An exposed strand edge beside a hydrophobic surface poses a double chemical problem. Its backbone needs precisely aligned hydrogen-bond partners, while the greasy side chains next to it need a cover of matching shape. The iron-only hydrogenase system regulator from Bacillota, represented here by what may be a single domain, offers such a site to a 65-residue minibinder. Every structure and outcome below comes from a prediction model, and no binding was measured.

The target sequence is MYQHISVVGILVPHRAELGPQVQEVLTRHGDAILSRAGLPDGDKENGIITLTLAADQARAEAVAADLRRLPGVTAASLSLR

The starting binder is SSRLERFRKIMAEYAPELLDGFDFEFKEEGNNIQITVTPDEDPTDEEKKERADEFAKIIQALLAQ

The binder's second strand pairs with the target's strand from Ala75 to Ser79, and its third helix lies across the neighboring sheet. Each step makes one or more swaps in the reference, the best binder so far, and is compared with it.

What happens with glutamate in place of Arg8, isoleucine in place of Thr36 and serine in place of Ala64? Predicted affinity is essentially unchanged, and the reference stays. Position 8, in the first helix, has no consistent contact either way, and loop position 64 only grazes the target. On the pairing strand, Ile36 rests against the target's Gln57, which threonine merely brushed, but the set gains nothing overall.

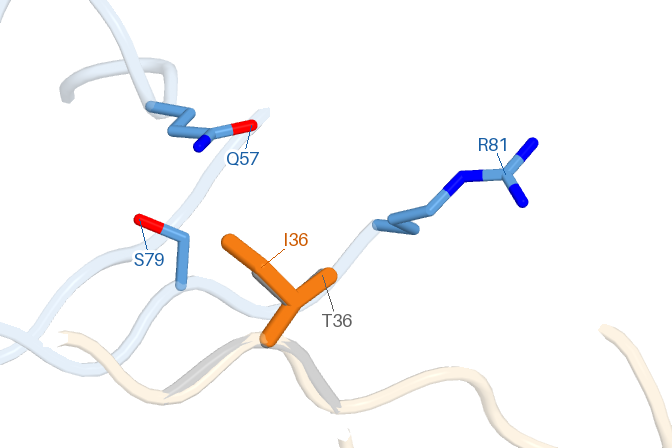
Isoleucine in place of Thr36 near the target's Gln57, Ser79 and Arg81, with the old side chain gray, the new one orange and target residues blue. Dashes in these pictures mark polar contacts in a single prediction; a bond that most other predictions lack is treated as absent in the text.

How about lysine in place of Thr38, on the strand, with asparagine in place of Leu63, in the third helix? Predicted affinity decreases sharply, and the model cannot place the binder with confidence. Thr38 hardly reaches the target, whereas Leu63 covers its Gly9, Ile10 and Ile48. Putting a polar amide on that nonpolar patch is the likelier cause, though the lysine may contribute.

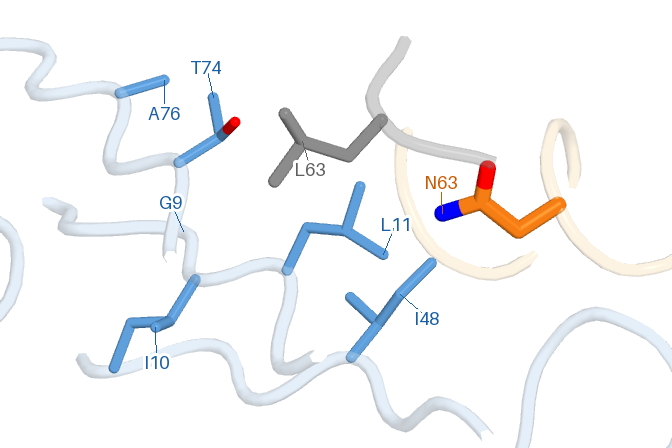
Asparagine in place of Leu63, overlaid on the earlier pose near the target's Gly9, Ile10 and Ile48.

What comes of leucine in place of Ile33, valine in place of Ile35 and methionine in place of Lys49? The set is expected to hurt. Both strand positions keep their backbone hydrogen bonds and their packing, on the target's Ala76 and Leu78 respectively. Met49, in the third helix, even gains contact with the target's Leu34 and Thr52. The shorter valine may fill its space less well, but the contacts offer no clear explanation.

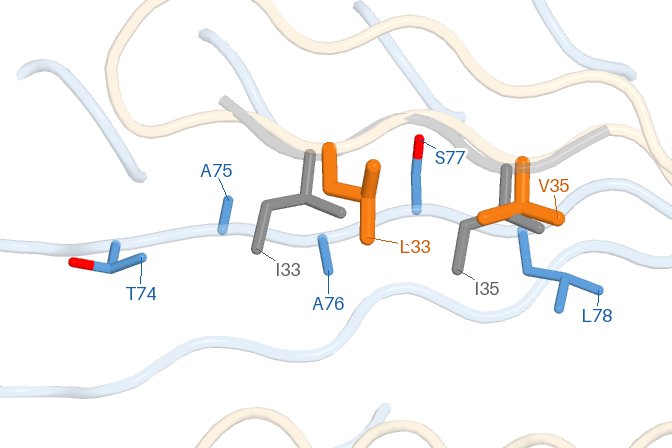
Leucine in place of Ile33 and valine in place of Ile35, beside the target's strand from Thr74 to Leu78.

And glutamine in place of Ile33, with methionine in place of both Val37 and Ala64? This is predicted to be harmless, but does not displace the reference. Gln33 keeps the backbone bonds to the target's Ala75 and Ser77, which need no particular side chain. Met37 holds the target's Leu78 but loses Leu80, which the binder's Phe22 and Pro39 now touch. Met64 settles against the target's Ile48.

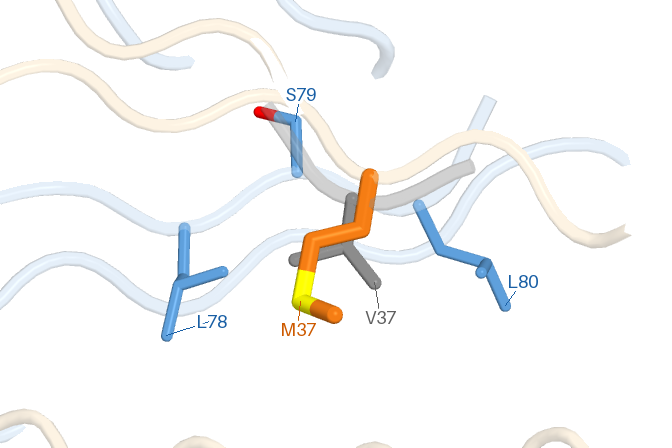
Methionine in place of Val37, with the target's Leu78, Ser79 and Leu80.

How does the binder fare with tyrosine in place of Asn32 and leucine in place of Gln60? It comes out far behind in the prediction, without a reliable pose. In the reference, Asn32 on the strand hydrogen-bonds to the target's Arg68, and Gln60 in the third helix lies against the target's Leu39 and Ile48. Leucine might seem suited to those greasy neighbors, but its branched shape differs from glutamine's. This step alone cannot separate the swaps.

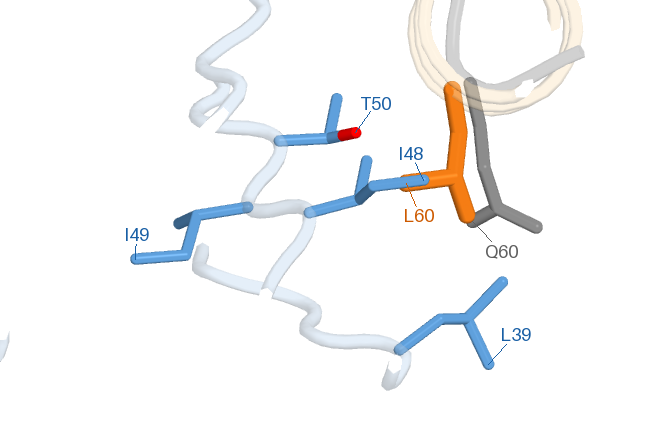
Leucine in place of Gln60, near the target's Leu39, Ile48 and Thr50.

What follows from valine in place of Ala52 and phenylalanine in place of Leu63, both in the third helix? The pair is predicted to be very harmful. Val52 presses on the target's Ile5 and Thr52, which alanine only skimmed. Phe63 keeps leucine's partners and adds the target's Leu11, Thr74 and Ala76. More contact need not mean a better fit, and the extra bulk may keep the helix from seating properly.

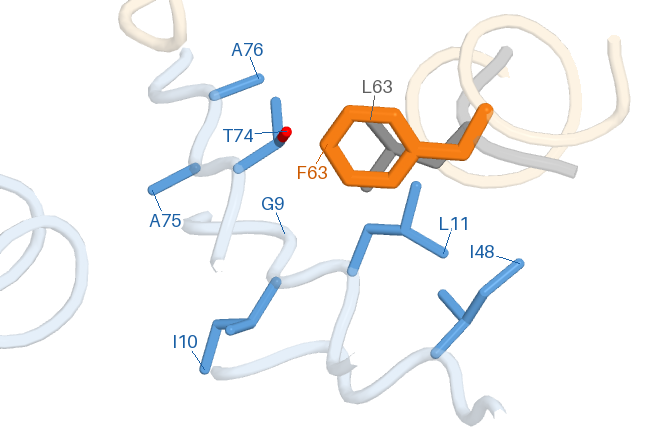
Phenylalanine in place of Leu63, among the target's Gly9, Ile10, Leu11, Ile48, Thr74 and Ala76.

What does glutamate in place of Asp45 do alone? The prediction stays level, and the reference stands. From the third helix, aspartate lies against the target's Tyr2 and hydrogen-bonds to its backbone. Glutamate, one carbon longer, loses the bond and only brushes Tyr2 and Gln3, suggesting that this peripheral contact carries little weight.

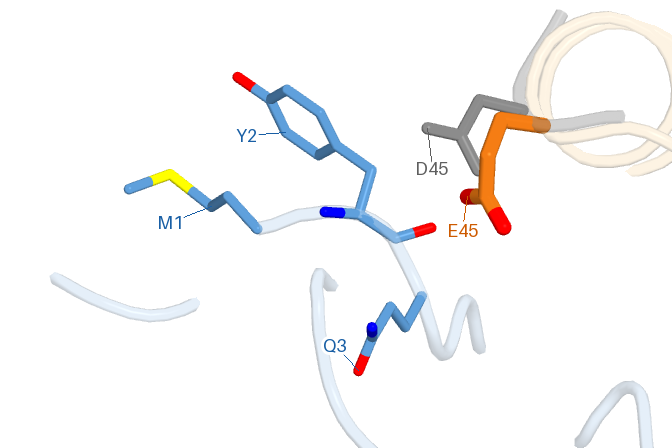
Glutamate in place of Asp45, beside the target's Met1, Tyr2 and Gln3.

What about phenylalanine in place of Asn31 and serine in place of Lys48? These are expected to hurt badly, and no dependable complex emerges. Asn31, in the loop before the pairing strand, hydrogen-bonds to the backbone of the target's Val73, which a phenyl ring cannot do. Lys48 reaches from the third helix to the backbone of the target's Tyr2 and Gln3, probably too far for serine. Either loss could matter.

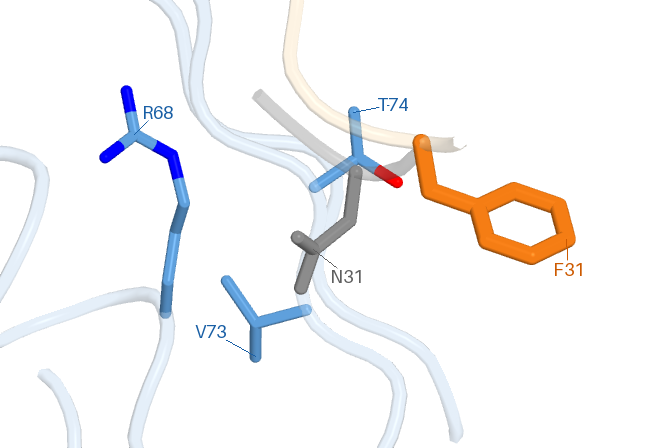
Phenylalanine in place of Asn31, overlaid on the earlier pose near the target's Arg68, Val73 and Thr74.

Where do leucine in place of Ile33 and methionine in place of Phe55 lead? Predicted affinity decreases steeply. Phe55, in the third helix, covers the target's Leu78 and Leu80. Methionine touches these and also Ser6, Val7 and Ser79, but a flexible chain may be a poor substitute for a rigid ring. The strand pairing also frays, as Leu33 loses its backbone bond to the target's Ala75 and the binder's Asn31 lets go of Val73 and Thr74.

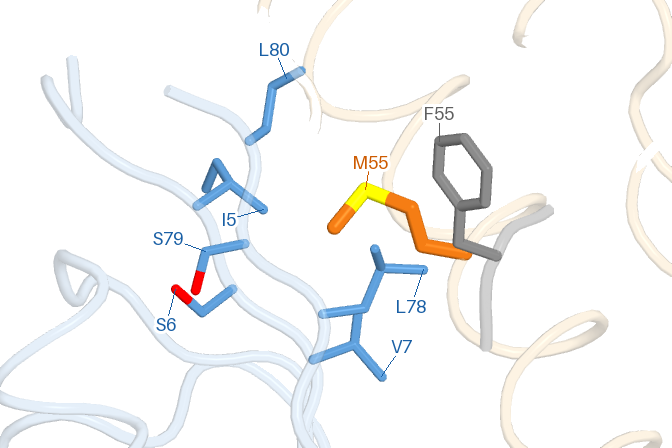
Methionine in place of Phe55, between the target's Ile5 to Val7 and Leu78 to Leu80.

What results from tyrosine in place of Asn32, arginine in place of Gln34 and valine in place of Thr36, all on the pairing strand? The trio comes out ahead in the prediction and becomes the reference. Tyr32 gives up asparagine's hydrogen bond to the target's Arg68, but spreads across Ala64, Arg68 and Ala75 to Ser77, hydrogen-bonding to Ser77. Arg34 turns simple contact with the target's Glu61 into a salt bridge, and Val36 leans on the target's Arg81. The credit cannot be divided, but tyrosine's presence here casts suspicion on its earlier companion, Leu60.

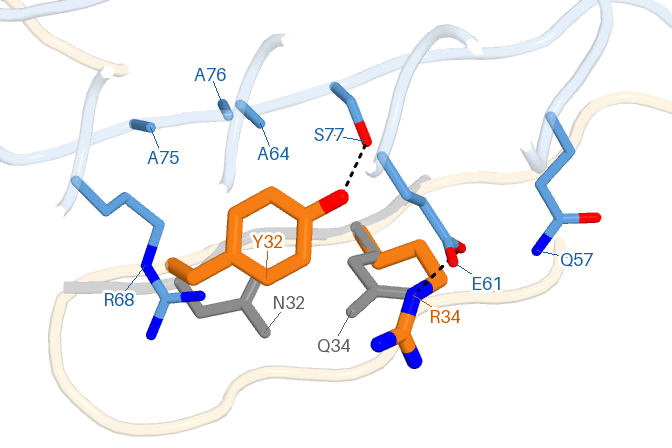
Tyrosine in place of Asn32 and arginine in place of Gln34, with the target's Glu61, Ala64, Arg68 and Ser77.

What does the model make of tyrosine in place of Ile35? This single swap is predicted to be very harmful, leaving the binding pose uncertain. Ile35 sits mid-strand against the target's Leu78, with backbone bonds to Ser77 and Ser79. A large ring with a polar tip probably cannot fit there without disturbing the pairing.

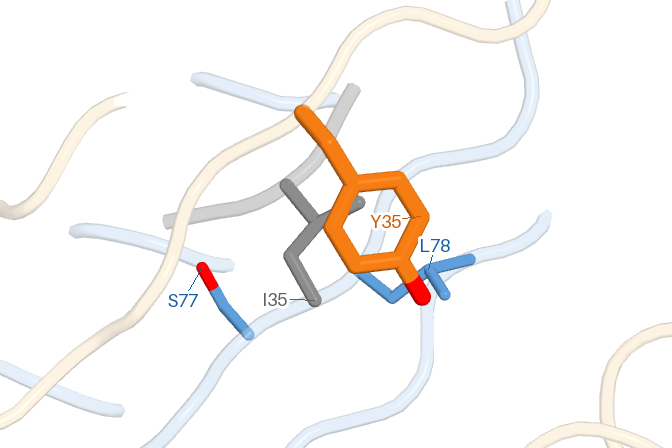
Tyrosine in place of Ile35, overlaid on the earlier pose beside the target's Ser77 and Leu78.

How do tyrosine in place of both Arg34 and Pro39, and aspartate in place of Gln65, turn out? They fall far behind in the prediction, with no trustworthy placement. Tyrosine cannot reproduce arginine's salt bridge to the target's Glu61, and it is much bulkier than the proline resting on the target's Leu80. The terminal Gln65 scarcely meets the target, so the strand swaps are the stronger suspects.

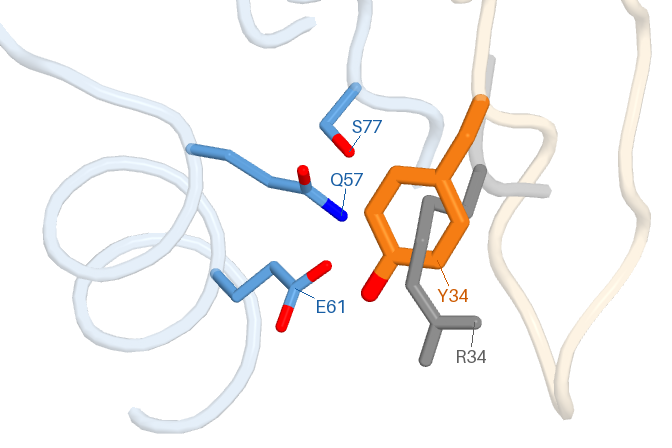
Tyrosine in place of Arg34, overlaid on the earlier pose near the target's Gln57, Glu61 and Ser77.

And aspartate in place of Tyr32, leucine in place of Ile33 and tyrosine in place of Arg34? Again predicted affinity decreases greatly, and the pose is unresolved. Aspartate might attract the target's Arg68, but it lacks the ring that covers the target's Ala64 and Ala76. The positive charge facing the target's Glu61 disappears too, so two plausible anchors go at once.

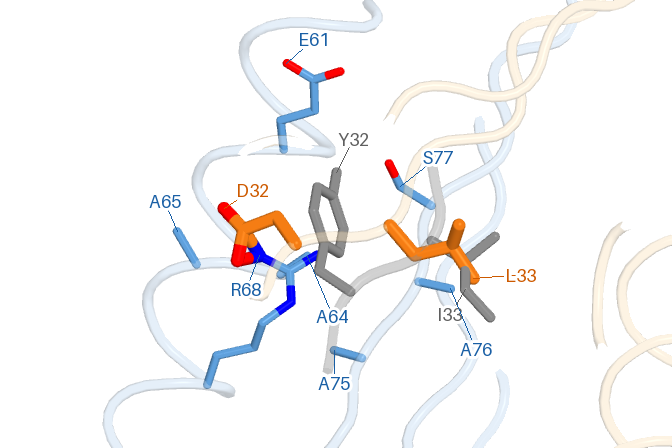
Aspartate in place of Tyr32 and leucine in place of Ile33, with the target's Glu61, Ala64, Arg68 and Ala76.

What is the effect of alanine in place of Val37? It is expected to help, and the swap is carried forward. Alanine keeps the backbone bonds to the target's Ser79 and Arg81 and still touches Leu78, while giving up Leu80. The contacts do not explain the gain, though a smaller side chain may let the strands settle together more easily.

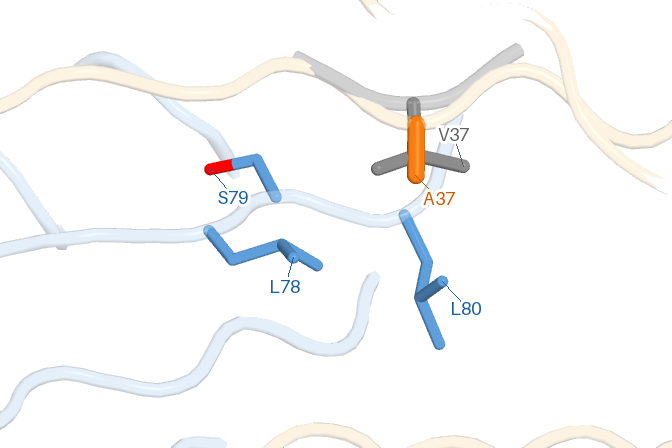
Alanine in place of Val37, with the target's Leu78, Ser79 and Leu80.

What happens with phenylalanine in place of Tyr32 and valine in place of both Leu63 and Ala64? The variant comes out behind in the prediction. Phe32 covers the same surface as tyrosine but has no hydroxyl to offer the target's Ser77. The shorter Val63 trades the target's Ile10 and Ile48 for Ala75 and Ala76, while Val64 picks up Ile48. The lost hydrogen bond and the shifted packing are both plausible costs.

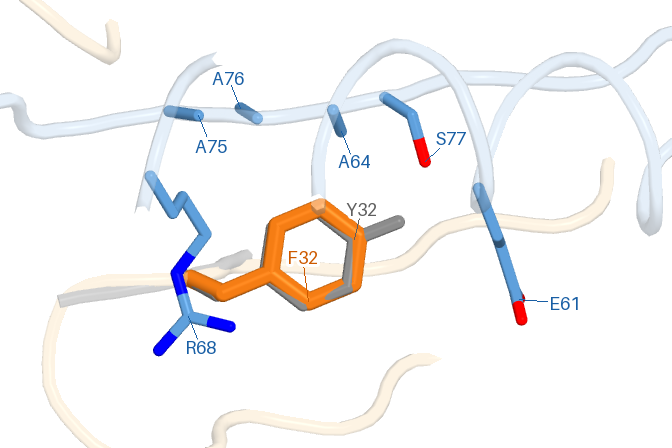
Phenylalanine in place of Tyr32, among the target's Ala64, Arg68, Ala76 and Ser77.

What about isoleucine in place of Phe22, serine in place of Glu29 and valine in place of Ile35? These are expected to hurt severely, and the model finds no convincing arrangement. Phe22, on the first strand, touches the target's Leu80, and Ile35 its Leu78, so shrinking both may leave gaps over neighboring leucines. Glu29 has only a glancing contact with the target's Arg68.

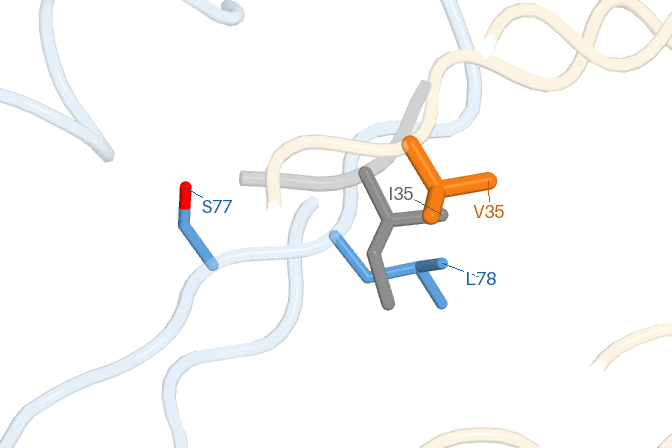
Valine in place of Ile35, near the target's Ser77 and Leu78.

How do methionine in place of Arg3 and leucine in place of Ile33 fare? Predicted affinity increases, and this becomes the reference. Arg3, in the first helix, has no lasting contact, whereas the uncharged Met3 reaches the target's Thr74, as the binder's Asn31 now does too. Leu33 keeps both backbone bonds but no longer rests on the target's Ala76. Neither swap is isolated, but Leu33's presence here suggests that its earlier setbacks owed much to its companions.

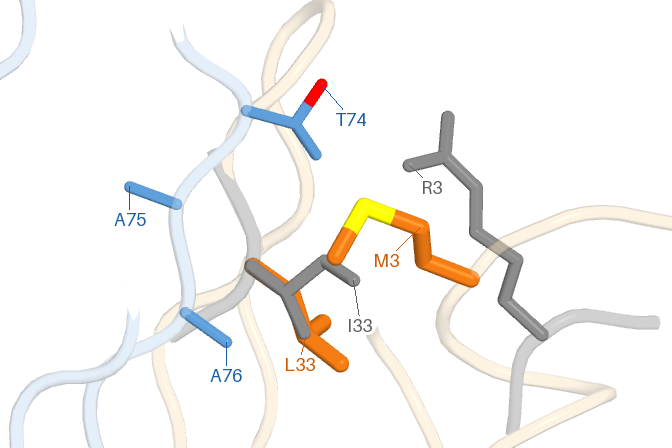
Methionine in place of Arg3 and leucine in place of Ile33, with the target's Thr74, Ala75 and Ala76.

The best design overall carries Met3, Tyr32, Leu33, Arg34, Val36 and Ala37. It comes out far ahead of the start in the prediction, with a confidently modelled interface.

Its sequence is SSMLERFRKIMAEYAPELLDGFDFEFKEEGNYLRIVATPDEDPTDEEKKERADEFAKIIQALLAQ

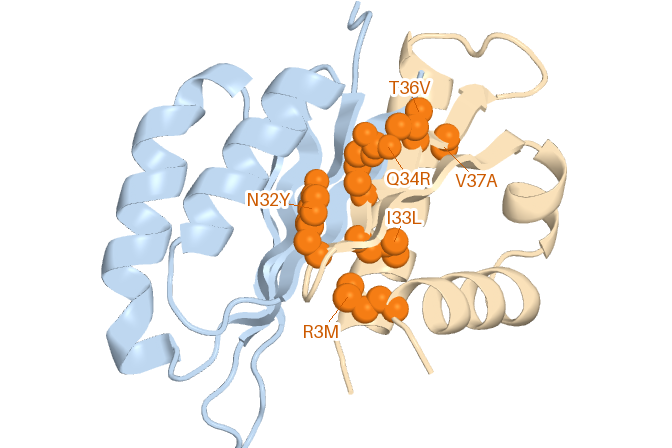
The whole final complex, with the target pale blue, the binder pale orange and side chains that differ from the start as orange spheres.

The predictions favor a binder whose positions 31, 33, 35 and 37 pair backbone to backbone with the target from Ala75 to Arg81. Along this strand they prefer isoleucine at 35 and a small alanine at 37, while 33 is more tolerant. Toward the target's helix, they favor Tyr32, with its ring on Arg68 and its hydroxyl at Ser77, together with a positive Arg34 facing Glu61.

Over the target's hydrophobic sheet, the favored binder keeps aromatic Phe22 and Phe55 by Leu80, Gln60 by Leu39, and a medium-sized Leu63 over Gly9, Ile10 and Ile48. At the edges it has Met3 on the target's Thr74 and retains polar Asn31 and Lys48. The clearest thing to avoid is a bulky tyrosine at 35. With less certainty, since these swaps came in groups, the predictions also disfavor valine at 35, losing the charge at 34 to tyrosine, and making position 63 polar, larger or smaller.